# Redesigning a minibinder against a Caudoviricetes minor tail protein

The target is a minor tail protein from unclassified Caudoviricetes.

Target sequence: MATRDKQKRRELVHALFTTAVEGGINYWAEVDEYRWSVPGSDPQVEDVDGFVAKILPSEGEWGVFDDEDKASLTIDRAVVERGLERWIEWMTTGKRNSLGAACEPASDEEWRRDPYSPSGPYWRQFLGDLQAQNWDAVDYDADLADAIVQLGLFDKVVYG

Starting binder: MRKYYRMLYSRASRKFHVYEYDRDRRIYRRIASFPERSDALAFRLRALASGDSFELSPDAFRALFEFLQ

In silico complex, binder last:
Amino acid sequence: MATRDKQKRRELVHALFTTAVEGGINYWAEVDEYRWSVPGSDPQVEDVDGFVAKILPSEGEWGVFDDEDKASLTIDRAVVERGLERWIEWMTTGKRNSLGAACEPASDEEWRRDPYSPSGPYWRQFLGDLQAQNWDAVDYDADLADAIVQLGLFDKVVYG
Amino acid sequence: MRKYYRMLYSRASRKFHVYEYDRDRRIYRRIASFPERSDALAFRLRALASGDSFELSPDAFRALFEFLQ
């Protein structure tokens, strides 16, 4: 049970990576290089552990990329895992504002009445499936993967 | 050795990027970009045709080329 859940979480994190890199982030970043296969395997075979991408954010998008040293960013397992943790915090607490950035929470009563996070049926379903550990039922879309990657990279949503 | 390519679209630049697998680095590296999908597919087809991994028959080649038109 715990071993199966660990493997399914690893597969979910890889699916979020793939969805983001191949689609979700393509409105604000160029993918310069990427890998989703294990070293030494057929490069067209998906690898749930050996993924990485080097991306170049669009020059027309600013915020955290205002200085000359911001040529590229790396998306790897740590980025996606951190993003997922931050996304869960965003959806389940008042500790992140409407852009997903850390903030001083209002009272618990006020936050419960008016949550800060964007809360459509699709994102609520994804949260529910995570909380119930329904890994096989989890559905990934491009907007969700994008938000998770941005939270991992920037600790907030910068684009979109 | 066989060559491997992938193609991804970028809405940020409105271009189709073509990636070639770099066996030494074990990573897909962007090697070309085109505003039109057909140009990216034609580039990929020509790159495959010039590689040592090509095993397509002349008829398969013609069919693939006509698909790109």

Every structure and every effect on binding here is computed from a predicted interface, not measured.

## 1. p.Lys3Gly and p.Glu20Gln

Q: Neither the binder's loop residue Lys3 nor Glu20 in its second strand steadily touches the target. Does replacing them matter?

A: The pair is expected to hurt, so the starting design remains the running best. Neither new residue makes steady contact, leaving the result unexplained.

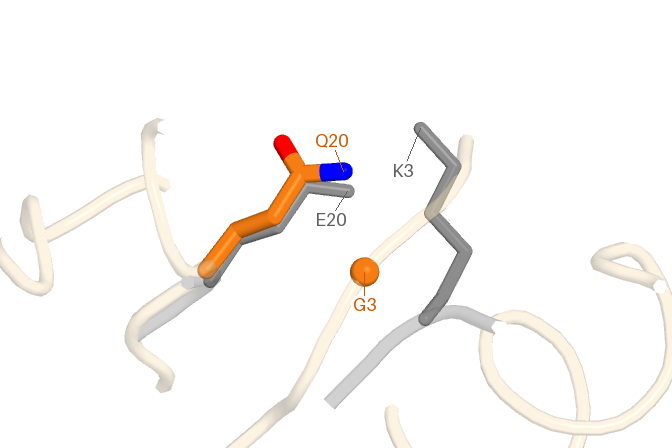
p.Lys3Gly and p.Glu20Gln, with old side chains gray and new ones orange; target residues, blue elsewhere, are too distant to draw. Throughout, dashed lines are the polar contacts of just the one model drawn; the text counts only contacts that most of the models share.

## 2. p.Lys3Gly and p.Ala12Leu

Q: Binder loop residue Ala12 touches target Tyr27 and shares a backbone hydrogen bond with Asn26. What does leucine do here, alongside p.Lys3Gly?

A: Predicted affinity rises, and both replacements carry forward. Leu12 keeps those contacts and also reaches target Trp28, Ala29, Glu30 and Ser58, while Gly3 makes no steady contact. Extra buried surface is a plausible reason, though neither replacement is tested alone.

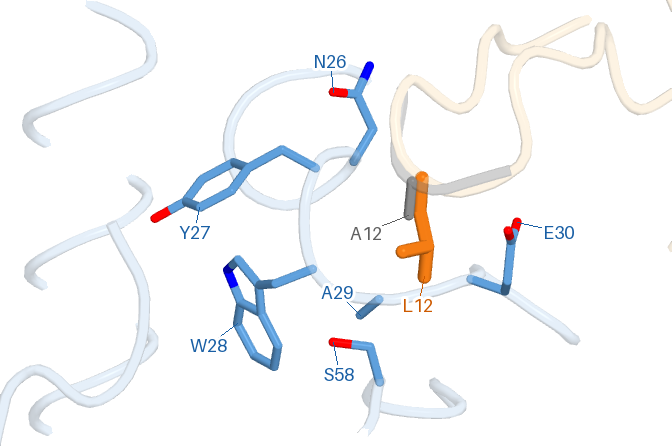
p.Ala12Leu beside target Asn26 through Glu30 and Ser58.

## 3. p.Tyr21Val and p.Arg25Leu

Q: The binder's second-strand Tyr21 grazes target Pro39 and Gly40, and its loop residue Arg25 forms a salt bridge with target Glu33. What if both become aliphatic?

A: Predicted affinity falls sharply, and the variant is dropped. Val21 has no steady contact, Leu25 only brushes target Arg35 and Ser37, and binder Ile27 loses target Tyr34. The missing salt bridge and reduced packing may both contribute.

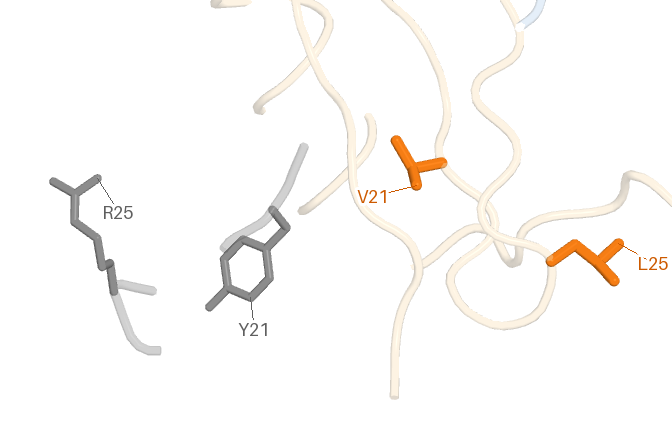
p.Tyr21Val and p.Arg25Leu, with the old binder laid onto the new pose and no target residue near enough to draw.

## 4. p.Arg11Tyr

Q: Binder loop residue Arg11 lies against target Asn26 and Tyr27, hydrogen-bonding to Asn26 through both backbone and side chain. Can tyrosine substitute?

A: The replacement is predicted to be deleterious, so Arg11 stays. Tyr11 keeps the packing and backbone bond, but the side-chain bond disappears and binder Leu12 loses target Tyr27. A rigid ring probably cannot place a donor where flexible arginine can.

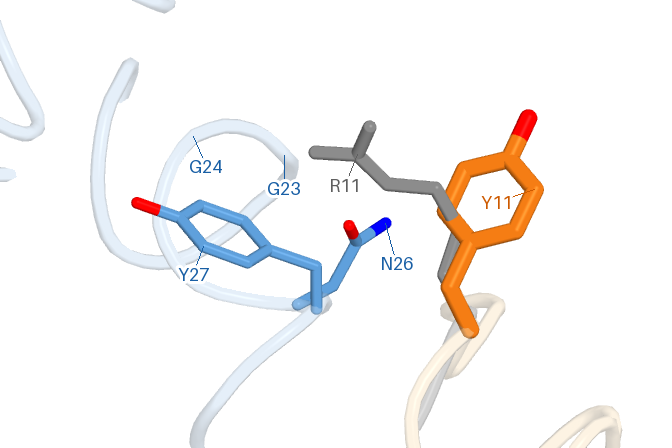
p.Arg11Tyr near target Gly23, Gly24, Asn26 and Tyr27.

## 5. p.Tyr19Leu and p.Ile27Glu

Q: The binder's second-strand Tyr19 contacts target Val31 and Tyr34 and hydrogen-bonds to the Val31 backbone. Its third-strand Ile27 rests on target Glu33 and Tyr34. How do leucine and glutamate fare?

A: They are expected to hurt badly and are discarded. No reliable pose emerges. Leucine lacks the bonding hydroxyl, and glutamate may be repelled by target Glu33, so either could be responsible.

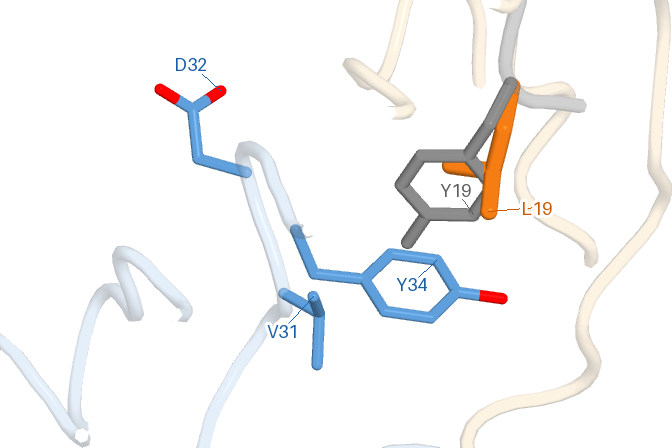
p.Tyr19Leu laid onto the earlier pose, beside target Val31, Asp32 and Tyr34.

## 6. p.Tyr21Trp

Q: Binder Tyr21 only skims target Pro39 and Gly40. What does a larger ring do?

A: It is predicted to be beneficial and joins the running best. Trp21 settles against target Arg35, Val38 and Pro39, while binder Tyr4 gains target Pro39 and binder Leu8 gains target Val31. The broad indole likely spans a gap to this target loop.

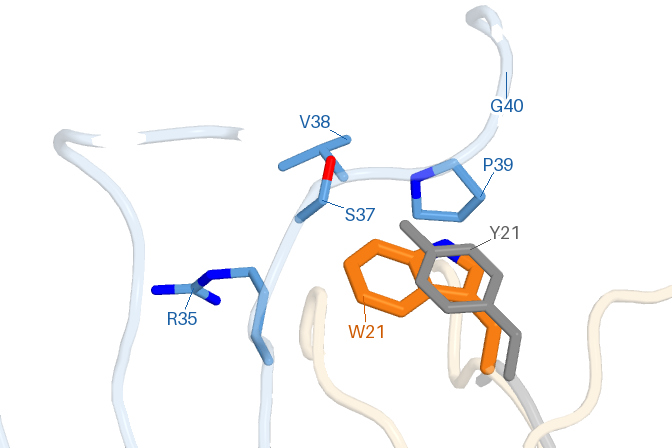
p.Tyr21Trp with target Arg35 and Ser37 through Gly40.

## 7. p.Arg26Glu and p.Ile27Leu

Q: In the binder's third strand, Arg26 hydrogen-bonds through its backbone to target Arg35, and Ile27 touches target Glu33 and Tyr34. What follows from reversing one's charge and shifting the other's branch?

A: Predicted affinity falls, and neither replacement is kept. Glu26 retains the bond and adds target Pro39, but Leu27 loses target Tyr34, and binder Arg6 no longer hydrogen-bonds to it. Looser contact with that tyrosine may be the cost.

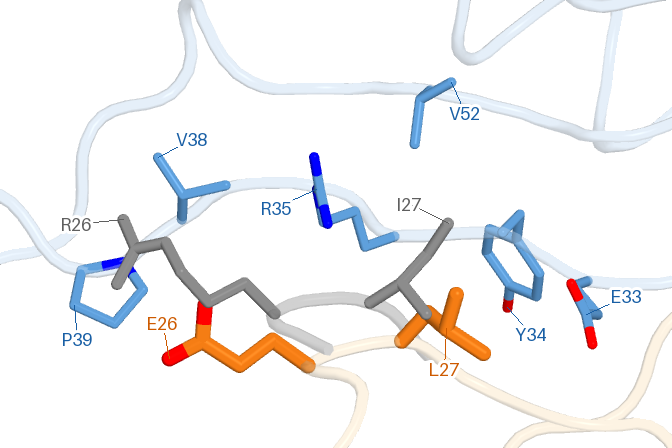
p.Arg26Glu and p.Ile27Leu near target Glu33, Tyr34, Arg35 and Pro39.

## 8. p.Ser10Phe and p.Arg29Val

Q: The binder's first-strand Ser10 hydrogen-bonds to target Glu30, and its third-strand Arg29 leans on target Glu33. What if both turn hydrophobic?

A: The variant is predicted to be strongly deleterious and is set aside. Its placement on the target is uncertain. Phenylalanine removes a hydroxyl and may crowd the site, although shortening Arg29 could also matter.

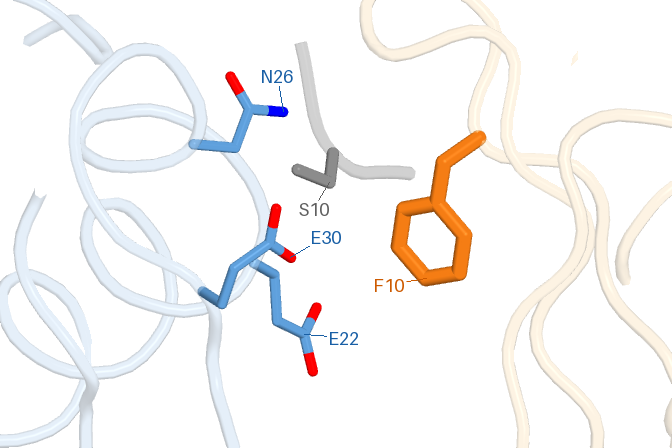
p.Ser10Phe laid onto the earlier pose, near target Glu22, Asn26 and Glu30.

## 9. p.Met1Gly and p.Tyr28Phe

Q: Binder Met1 makes no lasting contact, while third-strand Tyr28 meets target Tyr34 through packing and backbone hydrogen bonding. What does trimming both do?

A: Together they are expected to help, and both enter the running best. Phe28 keeps its contacts and adds target Pro39. Binder Leu8 gains target Trp36, although binder Arg6 loses target Glu22, Tyr34 and Trp36. A less polar ring may suit this largely nonpolar patch.

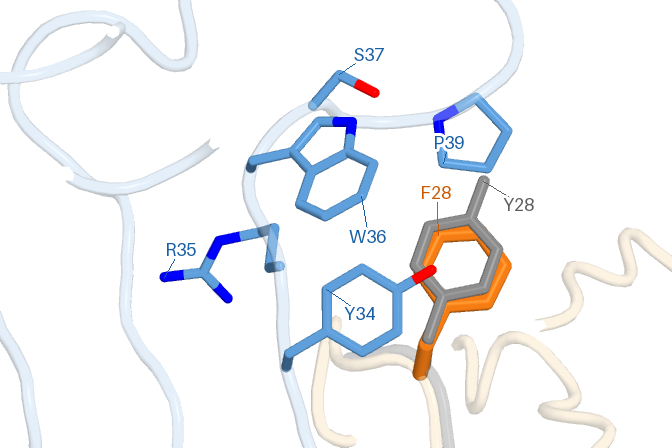
p.Tyr28Phe beside target Tyr34 through Ser37 and Pro39.

## 10. p.Trp21Phe and p.Arg25Glu

Q: Binder Trp21 covers target Arg35, Val38 and Pro39, and binder Arg25 pairs with target Glu33. How do a smaller ring and an opposite charge compare?

A: Predicted affinity falls steeply, so the running best stands. Phe21 has no steady contact, Glu25 merely grazes target Arg35, and binder Leu8 loses target Trp36. As in variant 3, shorter reach and a lost salt bridge are plausible causes that cannot be separated.

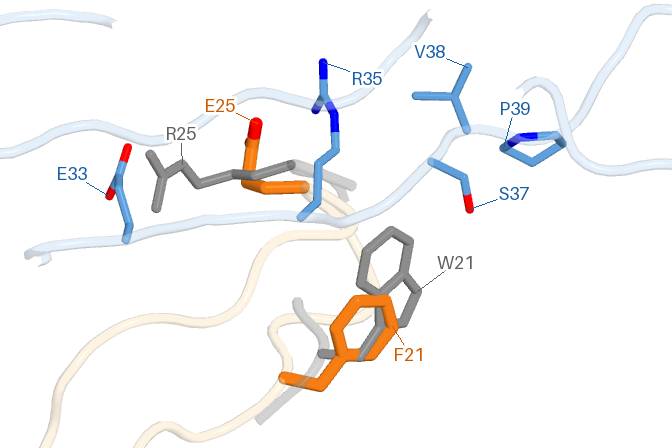
p.Trp21Phe and p.Arg25Glu with target Glu33, Arg35, Val38 and Pro39.

## 11. p.Ile31Val

Q: Ile31, in the binder's third strand, has no steady target contact. Does removing a methyl group register?

A: The change is expected to hurt, and Ile31 stays. Val31 has no steady partner either, so the contacts offer no explanation.

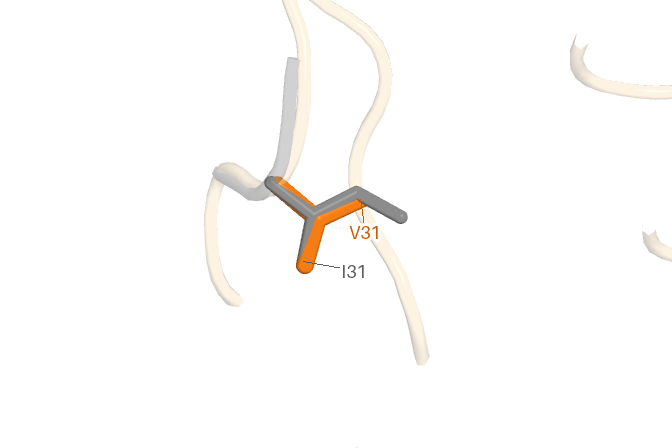
p.Ile31Val, with no target residue close enough to draw.

## 12. p.His17Asn

Q: His17, in the binder's second strand, hydrogen-bonds to target Glu30. What happens with an amide instead?

A: The replacement is predicted to be about neutral and is not adopted. Asn17 makes the same bond, suggesting that a donor matters more than the ring.

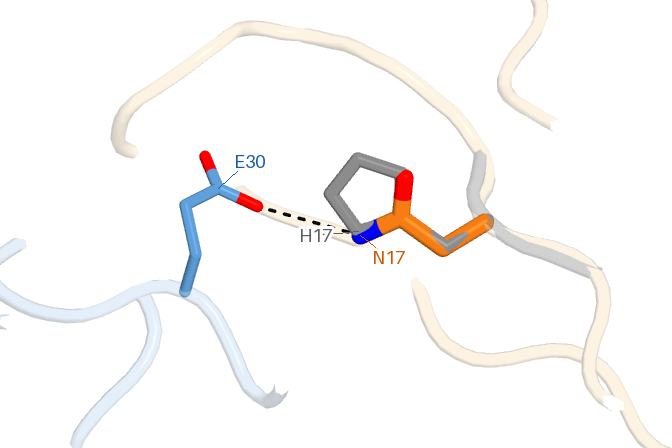
p.His17Asn beside target Glu30.

## 13. p.Tyr9Phe and p.Ser10Val

Q: In the binder's first strand, the Tyr9 backbone hydrogen-bonds to target Asn26, and Ser10 bonds to target Glu30. What if both lose their hydroxyls?

A: A large fall in predicted affinity rules the pair out. No dependable binding pose is found. Phenylalanine could still make Tyr9's backbone bond, so suspicion falls on losing Ser10, as in variant 8, though neither variant isolates it.

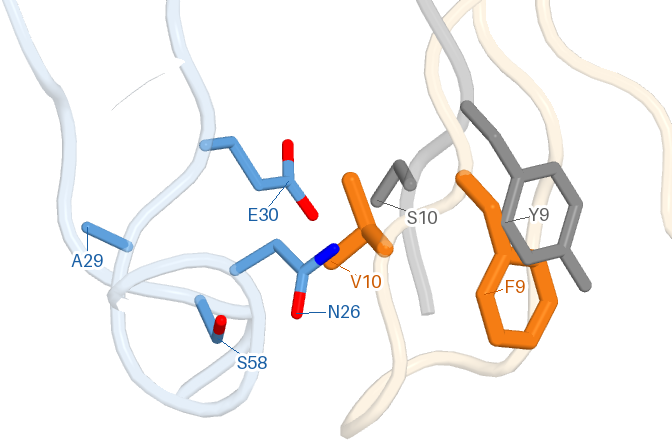
p.Tyr9Phe and p.Ser10Val near target Asn26, Ala29, Glu30 and Ser58.

## 14. p.Phe28Tyr

Q: Binder Phe28 contacts target Tyr34 and Pro39. What does restoring its hydroxyl do, with Gly1 retained?

A: The reversal is predicted to be deleterious, which supports crediting Phe28 in variant 9 and keeps it in place. Tyr28 makes the same contacts, but binder Leu8 loses target Trp36 and binder Arg29 loses target Glu33. The hydroxyl may disturb packing indirectly.

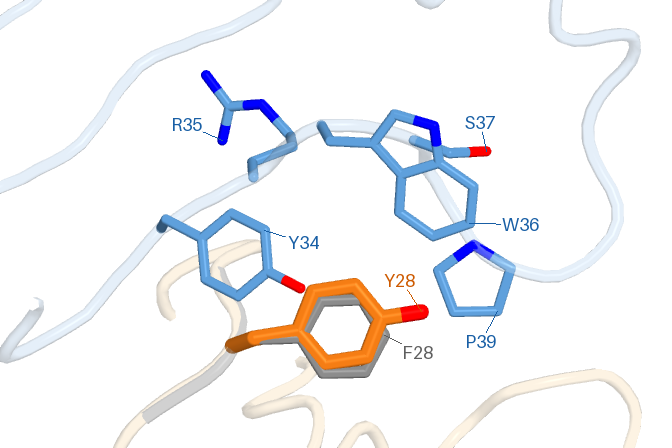
p.Phe28Tyr with target Tyr34 through Ser37 and Pro39.

## 15. p.Ile27Val

Q: Binder Ile27 lies across target Glu33 and Tyr34. How does the shorter valine compare?

A: It is expected to hurt greatly, so Ile27 remains. Val27 reaches only Glu33, binder Tyr4 and Phe28 lose target Pro39, and binder Leu8 loses target Trp36. The missing methyl group apparently helps seat the surrounding interface.

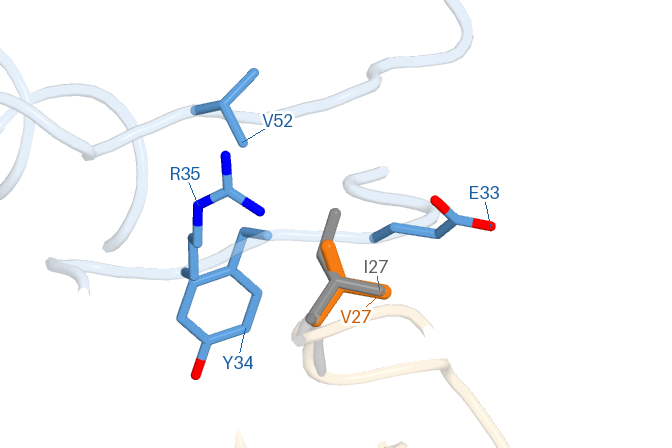
p.Ile27Val beside target Glu33, Tyr34, Arg35 and Val52.

## 16. p.His17Asn and p.Ile27Leu

Q: Binder His17 bonds to target Glu30, and binder Ile27 touches target Glu33 and Tyr34. What do asparagine and leucine do together?

A: Predicted affinity is essentially unchanged, and the running best stands. Both new residues keep those contacts, so leucine seems large enough here. This hints that Glu26 caused the loss in variant 7, although the surrounding sequence also differs.

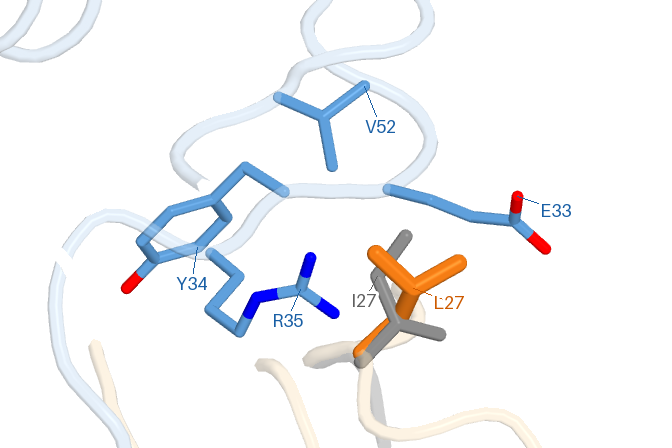
p.Ile27Leu beside target Glu33, Tyr34, Arg35 and Val52.

## The overall best design

Variant 9 is the overall best, with predicted binding far better than the start. It carries p.Met1Gly, p.Lys3Gly, p.Ala12Leu, p.Tyr21Trp and p.Tyr28Phe.

Final binder: GRGYYRMLYSRLSRKFHVYEWDRDRRIFRRIASFPERSDALAFRLRALASGDSFELSPDAFRALFEFLQ

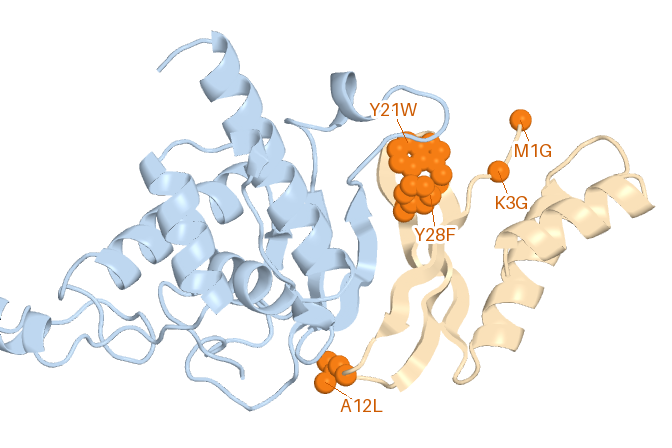
The final complex, with the target pale blue, the binder pale orange and changed side chains as orange spheres.

## What this target wants

The predictions favor backbone pairing of binder Arg11 and Leu12 with target Asn26, binder Phe28 with target Tyr34, and binder Arg30 with target Asp32. Around this frame they favor ample nonpolar binder side chains: tryptophan at 21, phenylalanine over tyrosine at 28, isoleucine or leucine at 27, and probably leucine at 12. Binder Leu8 adds further packing.

The target's acidic residues appear to want donors and positive charge. Target Glu30 meets binder Ser10, Ser13, Arg30 and either histidine or asparagine at 17, while target Glu33 pairs with binder Arg25.

In the binder, the predictions argue against valine at 27 or 31 and tyrosine at 11. From paired replacements only, they also disfavor hydrophobic residues at 10, glutamate at 26 or 27, and giving up Tyr19 or Arg25.